The starting design was an antibody Fv that sat against a largely helical surface of its target, an anti-sigma factor antagonist from Lachnospiraceae, using loops from both the heavy chain (HC) and the light chain (LC). Every structure and binding change described here is a computational prediction, not an experimental observation.

Target sequence: MEYQIQENCLTVFMPKEVDHYSSEKIKQDADKLIQKKHIKHMIFDFKNTDFMDSSGIGVIMGRYRLLSIIGGEIWAVHVSERLKKTLLMSGVGKYIHVCEEEEVR

Starting design: VH: QVQLVQSGAEVKKPGASVKVSCKAFGYTRTIYYIHWVRQAPGQGLEWVGWIYFLKGGTNYAQKFQGRVTMTRDTSISTAYMELSRLRSDDTAVYYCARMDASYDDLDIWGQGTMVTVSS VL: DIQMTQSPSSVSASVGDRVTIACRASESISTYLNWYQQRPGKAPQLLIYAASNLASGVPSRFSGSGSGTDFTLTINSLQPEDFATYYCQQLFGLTATFGGGTKLEIK

The predicted pose of the binder on its target:
């Protein structure tokens, strides 16, 4: 998994397939970084992602719950049309920003 | 391995406050929340709120906003729930339960604390 | 708040029977639904997490299914120790909500 930190923002470059296995590793790595690096905001970059199941929804929502305590915000960027439908149908759009166009803050 | 032990039963009069404690035993370095859930006699489970144990951030059910305060003392691994302006329908068993931040379930529960509100 | 509707509120059954309990959410919660078992006088215990995964030590006669808004708990071949109250619970966003419970009684 690849990560980037710029100031208080953690970017997670999501893998080709976001499944139970990759989701567990992403959760572990992200939570360590959030704690150690004073992360407030997160970006989930789906540029290279072909598939995501419900465990990927849990990665997003678990980090939202954690960061919302301190007023942090979450973006999902480079989201394909198919993946956008999956994300919005799950209900996460109420909590995070879902973007098809490149929008990095 | 992790165990939650709660403070003992309390009898209170209407208008008083109660503070229930929940102490964690067993070493953990994971990020976690303590949820509070109550159960009136013969009734179902009712979520009161949670506290993020590391930083102390809270989220309360709307029904309890303004009457509940959740705190913690990290030095003794103890969470607290205080409910003010008690009334008879606050009579219930109050449970604490742990949620590991990597999961979305309540996997470890305290034994419960009976709070009785009567004149 | 997401409302959870659980049915039936009670069921009488015999040892060896199959029982199905339903839970419905007022809005999508994906698979973020848990089931708890509560025996009389005891704290609740986690039975199923993420709609369909058995908690540690839970017998395989228990199963869960569903996603979105409609979920079921199934108990195959009831045993005497299964007579208890069962609660569904969502834990999707910032709040948690329990269903009203289903009391499973011996016939």
């Amino acid at each position: 998994m690849e990560y980037q930190i710029q100031e208080n923002c953690l970017t997670v470059f999501m893998p080709k397939e976001v499944d139970h296995y990759s989701s567990e590793k992403i959760k572990q790595d992200a939570d360590k970084l959030i704690q150690k690096k004073h992360i407030k905001h997160m970006i989930f970059d789906f540029k290279n992602t072909d598939f995501m199941d419900s465990s990927g929804i849990g990665v997003i929502m678990g980090r939202y719950r954690l960061l919302s305590i301190i007023g942090g915000e979450i973006w999902a960027v480079h989201v394909s049309e198919r993946l956008k439908k999956t994300l919005l149908m799950s209900g996460v759009g109420k909590y995070i920003h879902v973007c098809e166009e490149e929008e990095v803050r | 391995q992790v165990q939650l032990v709660q403070s003992g039963a309390e009898v209170k009069k209407p208008g008083a406050s109660v503070k229930v404690s929940c102490k964690a035993f067993g070493y953990t370095r994971t990020i976690y929340y303590i949820h509070w859930v109550r159960q009136a006699p013969g009734q179902g489970l009712e979520w009161v709120g949670w506290i993020y144990f590391l930083k102390g951030g809270t989220n309360y059910a709307q029904k309890f906003q303004g009457r509940v305060t959740m705190t913690r003392d990290t030095s003794i691994s103890t969470a607290y729930m205080e409910l003010s302006r008690l009334r008879s329908d606050d009579t219930a068993v109050y449970y604490c339960a742990r949620m590991d931040a990597s999961y979305d379930d309540l996997d470890i529960w305290g034994q419960g604390t009976m709070v009785t509100v009567s004149s | 708040d997401i409302q959870m509707t659980q049915s039936p509120s009670s069921v009488s059954a015999s040892v060896g029977d199959r029982v199905t309990i339903a839970c419905r959410a007022s809005e999508s919660i994906s698979t973020y639904l848990n089931w708890y078992q509560q025996r009389p006088g005891k704290a609740p215990q986690l039975l199923i997490y993420a709609a369909s995964n058995l908690a540690s030590g839970v017998p395989s006669r228990f199963s869960g299914s569903g996603s979105g808004t409609d979920f079921t708990l199934t108990i195959n071949s009831l045993q005497p120790e299964d007579f208890a109250t069962y609660y569904c619970q969502q834990l999707f966003g910032l709040t948690a909500t329990f269903g009203g419970g289903t009391k499973l009684e011996i016939k």

Antibody residues carry an HC or LC prefix, and residues without one belong to the target. Numbering runs sequentially along each chain.

The interface centred on the target's R65. HC D104 formed a salt bridge with it, the backbones of LC L91 and LC G93 hydrogen-bonded to it, and HC Y33, HC M99 and LC L94 lay against it. On one side, HC W50 and HC Y52 covered I69. On the other, LC F92 rested among I57, M61, G91, V92 and Y95, while the first LC loop made polar contacts with S54, G58, S90 and K94. This was the first working design, and each variant was built from and compared with the working design of the moment.

The first design combined LC S28→L with LC G93→Y. Predicted binding was much weaker. LC S28 had hydrogen-bonded to the backbone of S90, which a leucine side chain cannot do, and LC G93 had offered its own backbone to R65. A tyrosine may have crowded that spot, but the variant could not be placed reliably on the target, and the two effects were not separated.

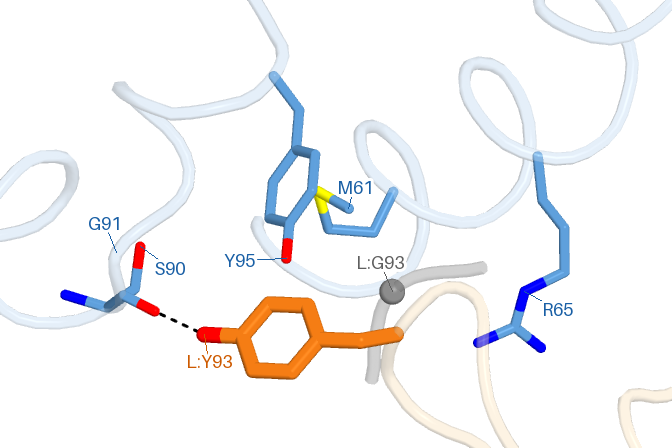
LC G93→Y near M61, R65 and Y95, with the old side chain in gray, the new one in orange and target residues in blue. The close-ups each come from a single predicted structure, whose polar contacts are dashed; the discussion ignores those that don't recur across predictions.

With HC K55→F and LC L94→D, computed binding went down sharply. HC K55 had no consistent partner, whereas LC L94 had nestled against Y64, R65 and S68. No dependable structure emerged, though the cost of putting a short, charged side chain in a leucine's packing site is a plausible cause.

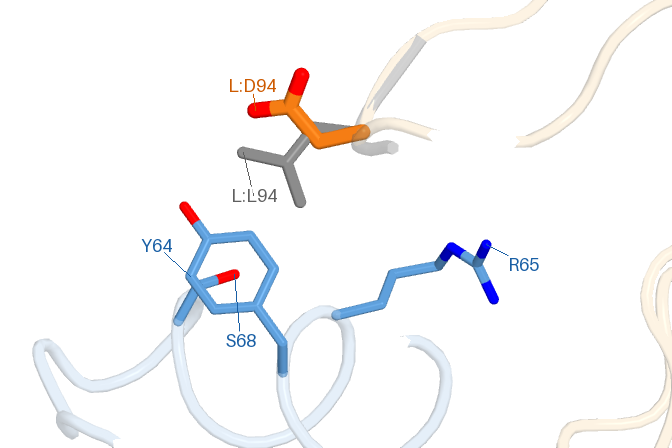
LC L94→D beside Y64, R65 and S68, with the variant overlaid on the earlier pose.

HC Y33→F was paired with HC G57→A, and predicted affinity was lower. Phenylalanine kept the ring that had lain against R65 but dropped the hydroxyl, while alanine added a methyl group where glycine had just grazed I69. The new binding geometry was uncertain, so either small change could have been responsible.

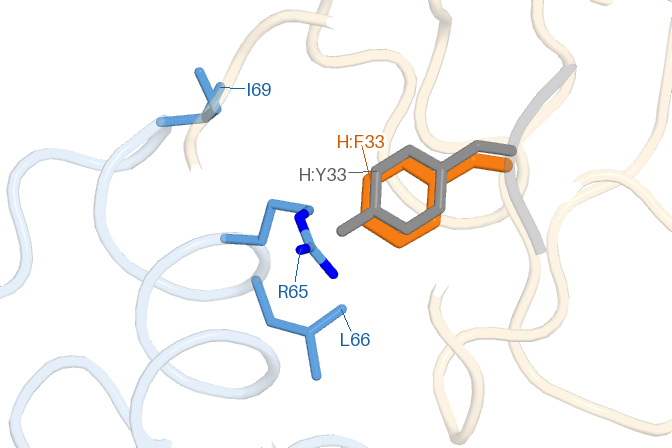
HC Y33→F with the target's R65, L66 and I69.

The next design put glutamine at two sites, HC W50→Q and LC L94→Q. The modelled interaction got much weaker. The tryptophan had covered I69, and the leucine had met the helix around R65. Flexible, polar amides probably made poor substitutes for these hydrophobic surfaces, although no trustworthy pose was available to confirm it.

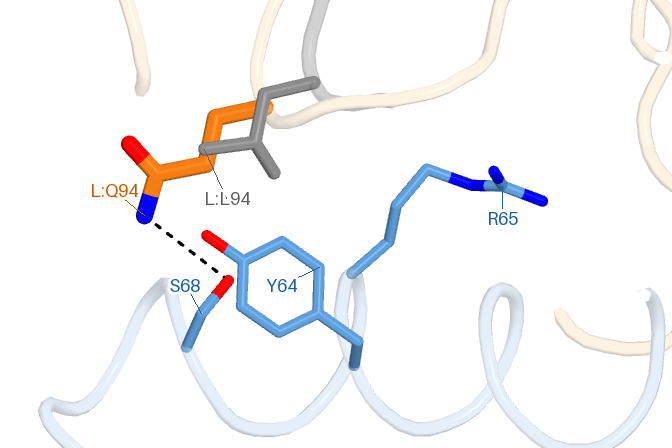
LC L94→Q next to Y64, R65 and S68.

Combining LC S30→T and LC L94→F made predicted binding far weaker. LC S30 had only brushed S54, I57 and S90, while LC L94 had been in close contact with the target. Both replacements kept the general chemistry and added bulk, which suggests that shape mattered at one site or both. Where the new side chains would sit remained unresolved.

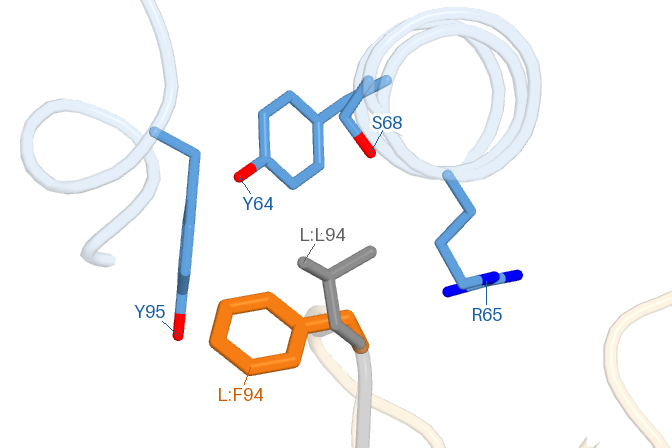
LC L94→F among Y64, R65, S68 and Y95.

LC E27→V came with LC T31→R, and computed binding fell a long way. Valine could not keep the glutamate's salt bridge to K94, and a long, charged arginine replaced the compact threonine that had hydrogen-bonded to S54. Losing these polar contacts is a reasonable explanation, though the complex could not be modelled with confidence.

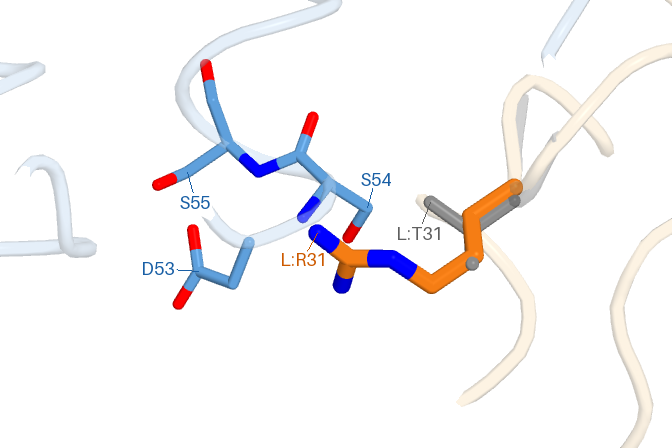
LC T31→R near D53, S54 and S55, with the variant superimposed on the earlier pose.

For HC Y33→V together with HC L54→N, predicted affinity was much lower. The tyrosine had leaned on R65 and the leucine on Q35. The variant had no well-defined placement, but valine presumably lacked the reach and flat face that let an aromatic ring lie along an arginine. The asparagine's share was unknown.

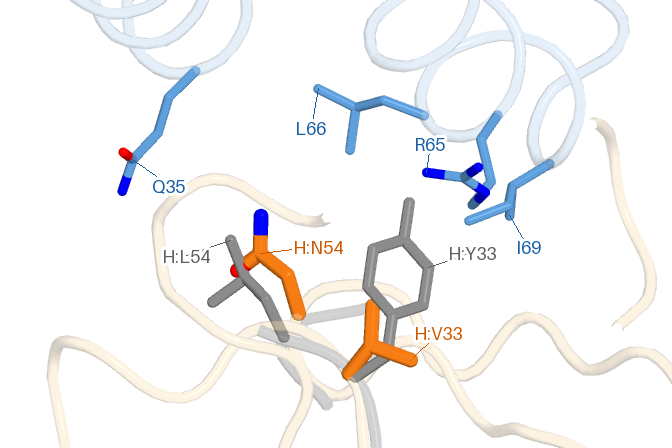
HC Y33→V and HC L54→N with Q35, R65, L66 and I69, overlaid on the earlier pose.

Another design joined HC L54→D to HC A101→L. Predicted binding was stronger. The alanine had scarcely reached R63, whereas the leucine packed against D31 and L66 and hydrogen-bonded to R63 through its backbone. The aspartate kept only a faint contact with Q35. The larger side chain at HC 101 seems to have filled unused space, although neither replacement was tested alone. Both were carried into the working design.

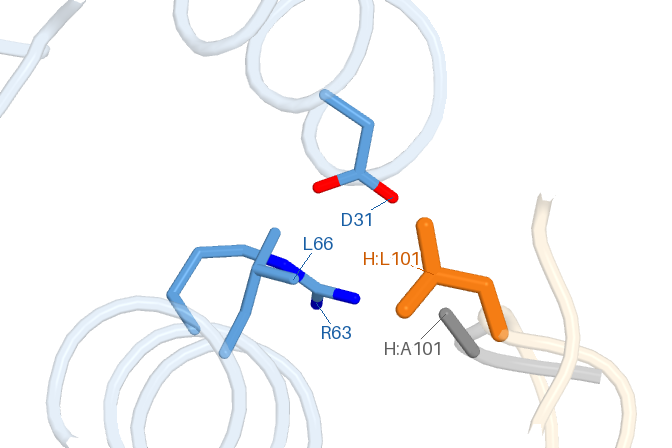
HC A101→L with the target's D31, R63 and L66.

On that background, HC Y33→V was made by itself, and the modelled interaction got far weaker. The ring that had rested on R65 was gone, and no reliable pose remained. This isolated valine as damaging in its own right, so it may also have accounted for the earlier result with HC L54→N.

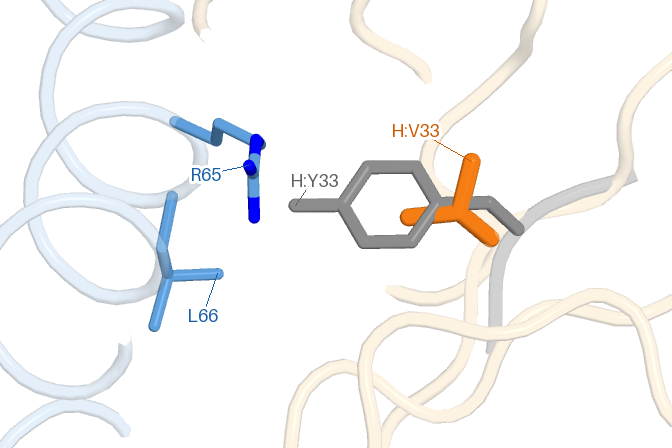
HC Y33→V beside R65 and L66.

After the single replacement HC I31→L, computed binding went up. Both side chains only skimmed Q35, so the local contacts did not explain the gain. Across the interface, LC L94 regained the contact with S68 seen at the start, perhaps because moving the side chain's branch point subtly changed how the antibody settled. HC L31 joined the working design.

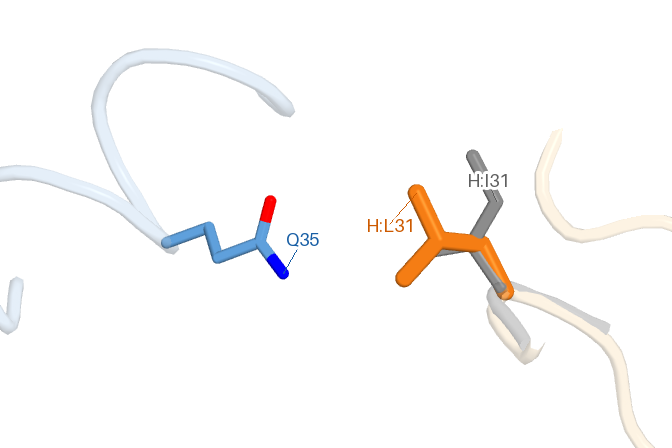
HC I31→L near the target's Q35.

HC G57→R followed, and predicted affinity was far lower. Where glycine had hardly met I69, arginine lay against both I69 and I70. However, HC Y52 lost its hold on I69, and LC L94 came away from S68. The long side chain apparently displaced better contacts than it made, a reminder to judge a replacement across the whole interface.

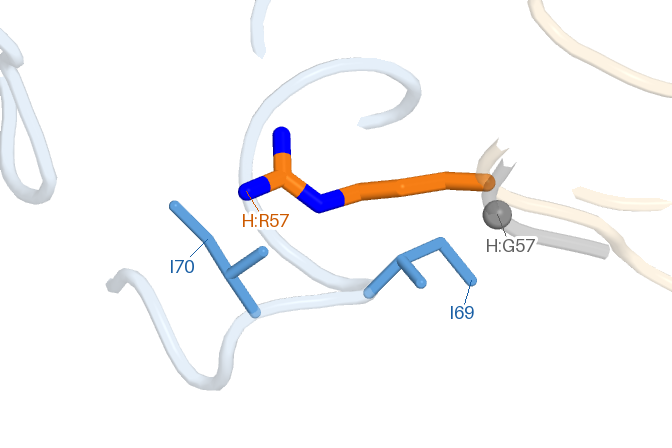
HC G57→R alongside I69 and I70.

Two acidic residues entered with LC S30→D and LC Y32→E. Predicted binding was much weaker. LC S30 by now rested against S90, and the aspartate kept that contact while adding packing on I57 and a hydrogen bond to S54. The glutamate, though, only grazed G58, giving up the tyrosine's packing on I57 and G58 and its hydrogen bonds to the backbones of S54 and G58. LC T31 also lost its bond to S54. Charged groups may have been costly to bury against this uncharged patch.

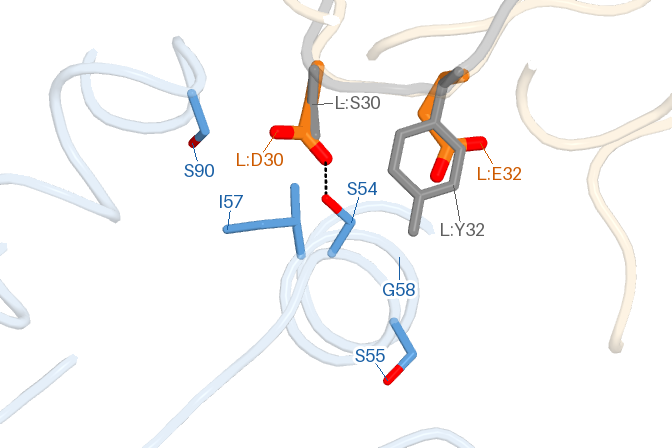
LC S30→D and LC Y32→E with S54, I57, G58 and S90.

When LC I29→K and LC S30→Q were made together, computed binding dropped steeply. Both original residues had been near S90, the isoleucine only marginally. An isoleucine at this position often points inward to support the loop, so lysine may have disturbed its shape, and glutamine may have been too large for the serine's place. The predicted structure was too uncertain to decide.

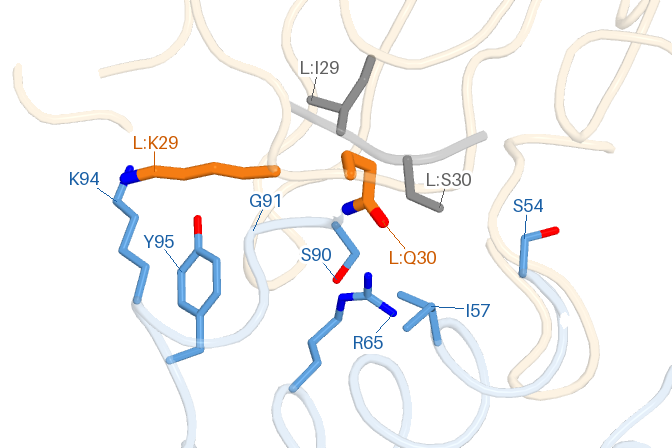
LC I29→K and LC S30→Q near S54, I57, S90 and K94, superimposed on the earlier pose.

The pairing of HC Y33→W with LC L94→S left the modelled interaction much weaker. Both original residues had flanked R65, and one grew while the other shrank and became polar. No convincing pose was found. Every design that altered either position had lost ground, which suggests a close fit around R65, although LC L94 was never changed alone.

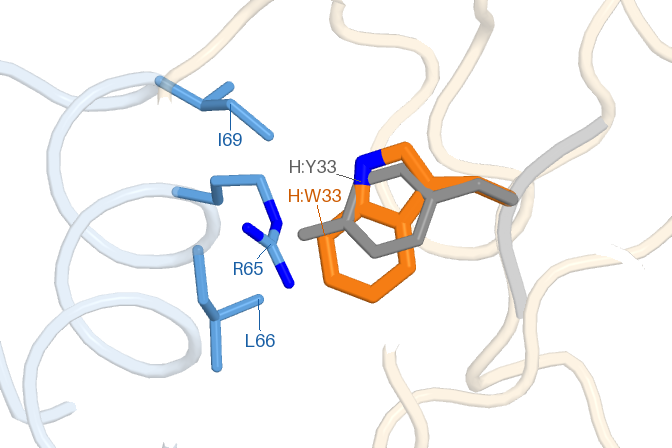
HC Y33→W next to R65, L66 and I69.

LC S30→T was then tested alone, and predicted affinity was much lower. Threonine lay against S90 as serine had, but LC S28 lost its hydrogen bonds to the backbones of M89 and S90, and the distant HC L101 lost its backbone bond to R63. One extra methyl group seems to have nudged the loop and shifted the antibody's seating. Even a conservative replacement can be expensive in a tight space.

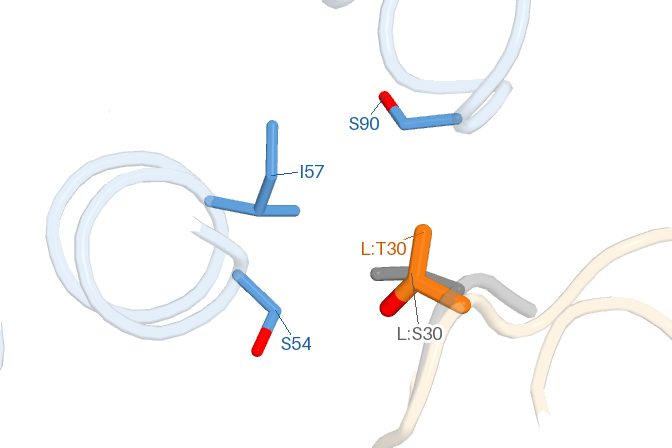
LC S30→T with the target's S54, I57 and S90.

With LC E27→R and LC Y32→R, computed binding went down by a wide margin. Neither arginine found a lasting partner. The first reversed the charge that had paired with K94, probably turning attraction into repulsion, and the second gave up the tyrosine's contacts with S54, I57 and G58.

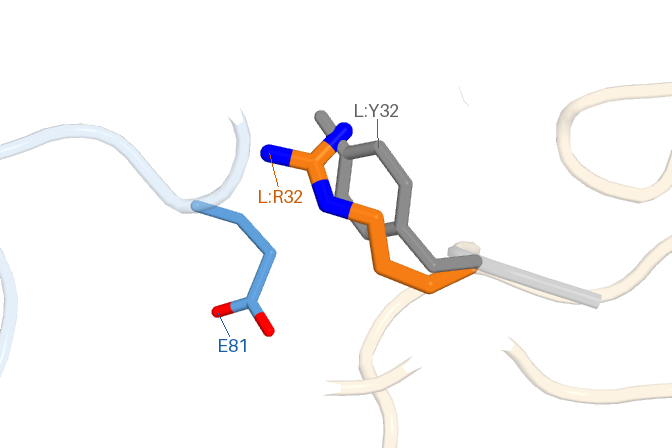
LC Y32→R and the target's E81, with the old antibody overlaid on the new pose.

HC M99→Q was combined with LC Y32→Q, and the modelled interaction got stronger. Both glutamines made lighter contact than their predecessors, HC Q99 with R65 and LC Q32 with I57 and G58, and LC F92 lost I57. In exchange, HC Y33 hydrogen-bonded to the backbone of L66, HC L31 closed in on Q35, and LC L91 packed against R65. The benefit may therefore have come from letting other residues settle better, though it could not be assigned to either replacement. Both entered the working design.

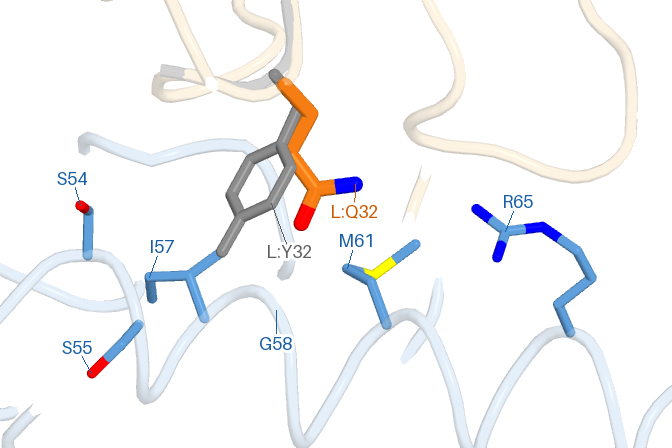
LC Y32→Q among S54, I57, G58, M61 and R65.

A design bearing HC Y52→P and LC G93→L had far weaker predicted binding. Proline removed the ring that had covered L66 and I69, and leucine added bulk where the glycine backbone had bonded to R65. The new arrangement could not be established, but as with tyrosine at LC 93, a large side chain may have obstructed that close approach.

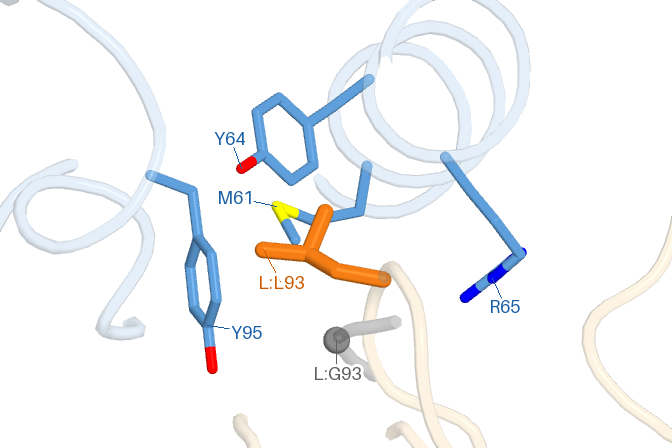
LC G93→L near M61, Y64, R65 and Y95, with the variant superimposed on the earlier pose.

The best design overall carried HC I31→L, HC L54→D, HC M99→Q, HC A101→L and LC Y32→Q. Its predicted affinity was much higher than that of the starting design, and its interface was modelled with confidence.

Final design: VH: QVQLVQSGAEVKKPGASVKVSCKAFGYTRTLYYIHWVRQAPGQGLEWVGWIYFDKGGTNYAQKFQGRVTMTRDTSISTAYMELSRLRSDDTAVYYCARQDLSYDDLDIWGQGTMVTVSS VL: DIQMTQSPSSVSASVGDRVTIACRASESISTQLNWYQQRPGKAPQLLIYAASNLASGVPSRFSGSGSGTDFTLTINSLQPEDFATYYCQQLFGLTATFGGGTKLEIK

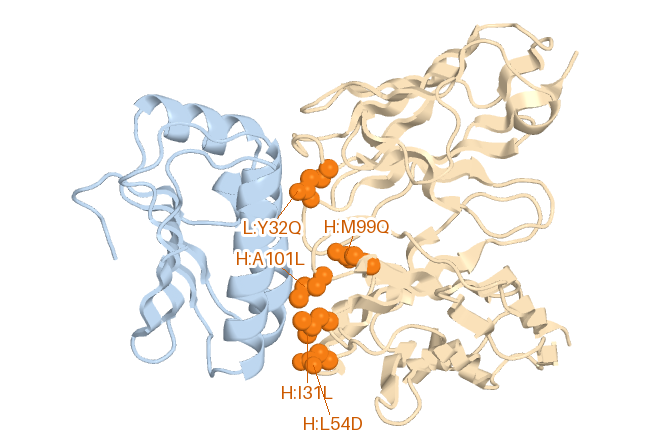
The whole final complex, with the target in pale blue, the antibody in pale orange and side chains that differ from the start as orange spheres.

For this target, the predictions favor a binder that encloses R65, with an acid at HC 104, tyrosine at HC 33, leucine at LC 94, and backbone hydrogen bonds from LC L91, LC F92 and LC G93. Hydrophobic side chains carry the flanks: aromatics at HC 50 and HC 52 over I69, leucine at HC 101 against D31 and L66, and phenylalanine at LC 92 against M61, V92 and Y95. Around the rim, the favored pattern is an acid at LC 27 for K94, serines at LC 28 and LC 30 by S90, threonine at LC 31 for S54, and HC L31 and HC D54 beside Q35. Neutral glutamines at HC 99 and LC 32 were favored as a pair.

The clearest things to avoid, each tested alone, are valine at HC 33, arginine at HC 57 and threonine at LC 30. Paired replacements also argue, less directly, against bulk at LC 93, charge at LC 32, and giving up LC L94 or the salt bridge to K94.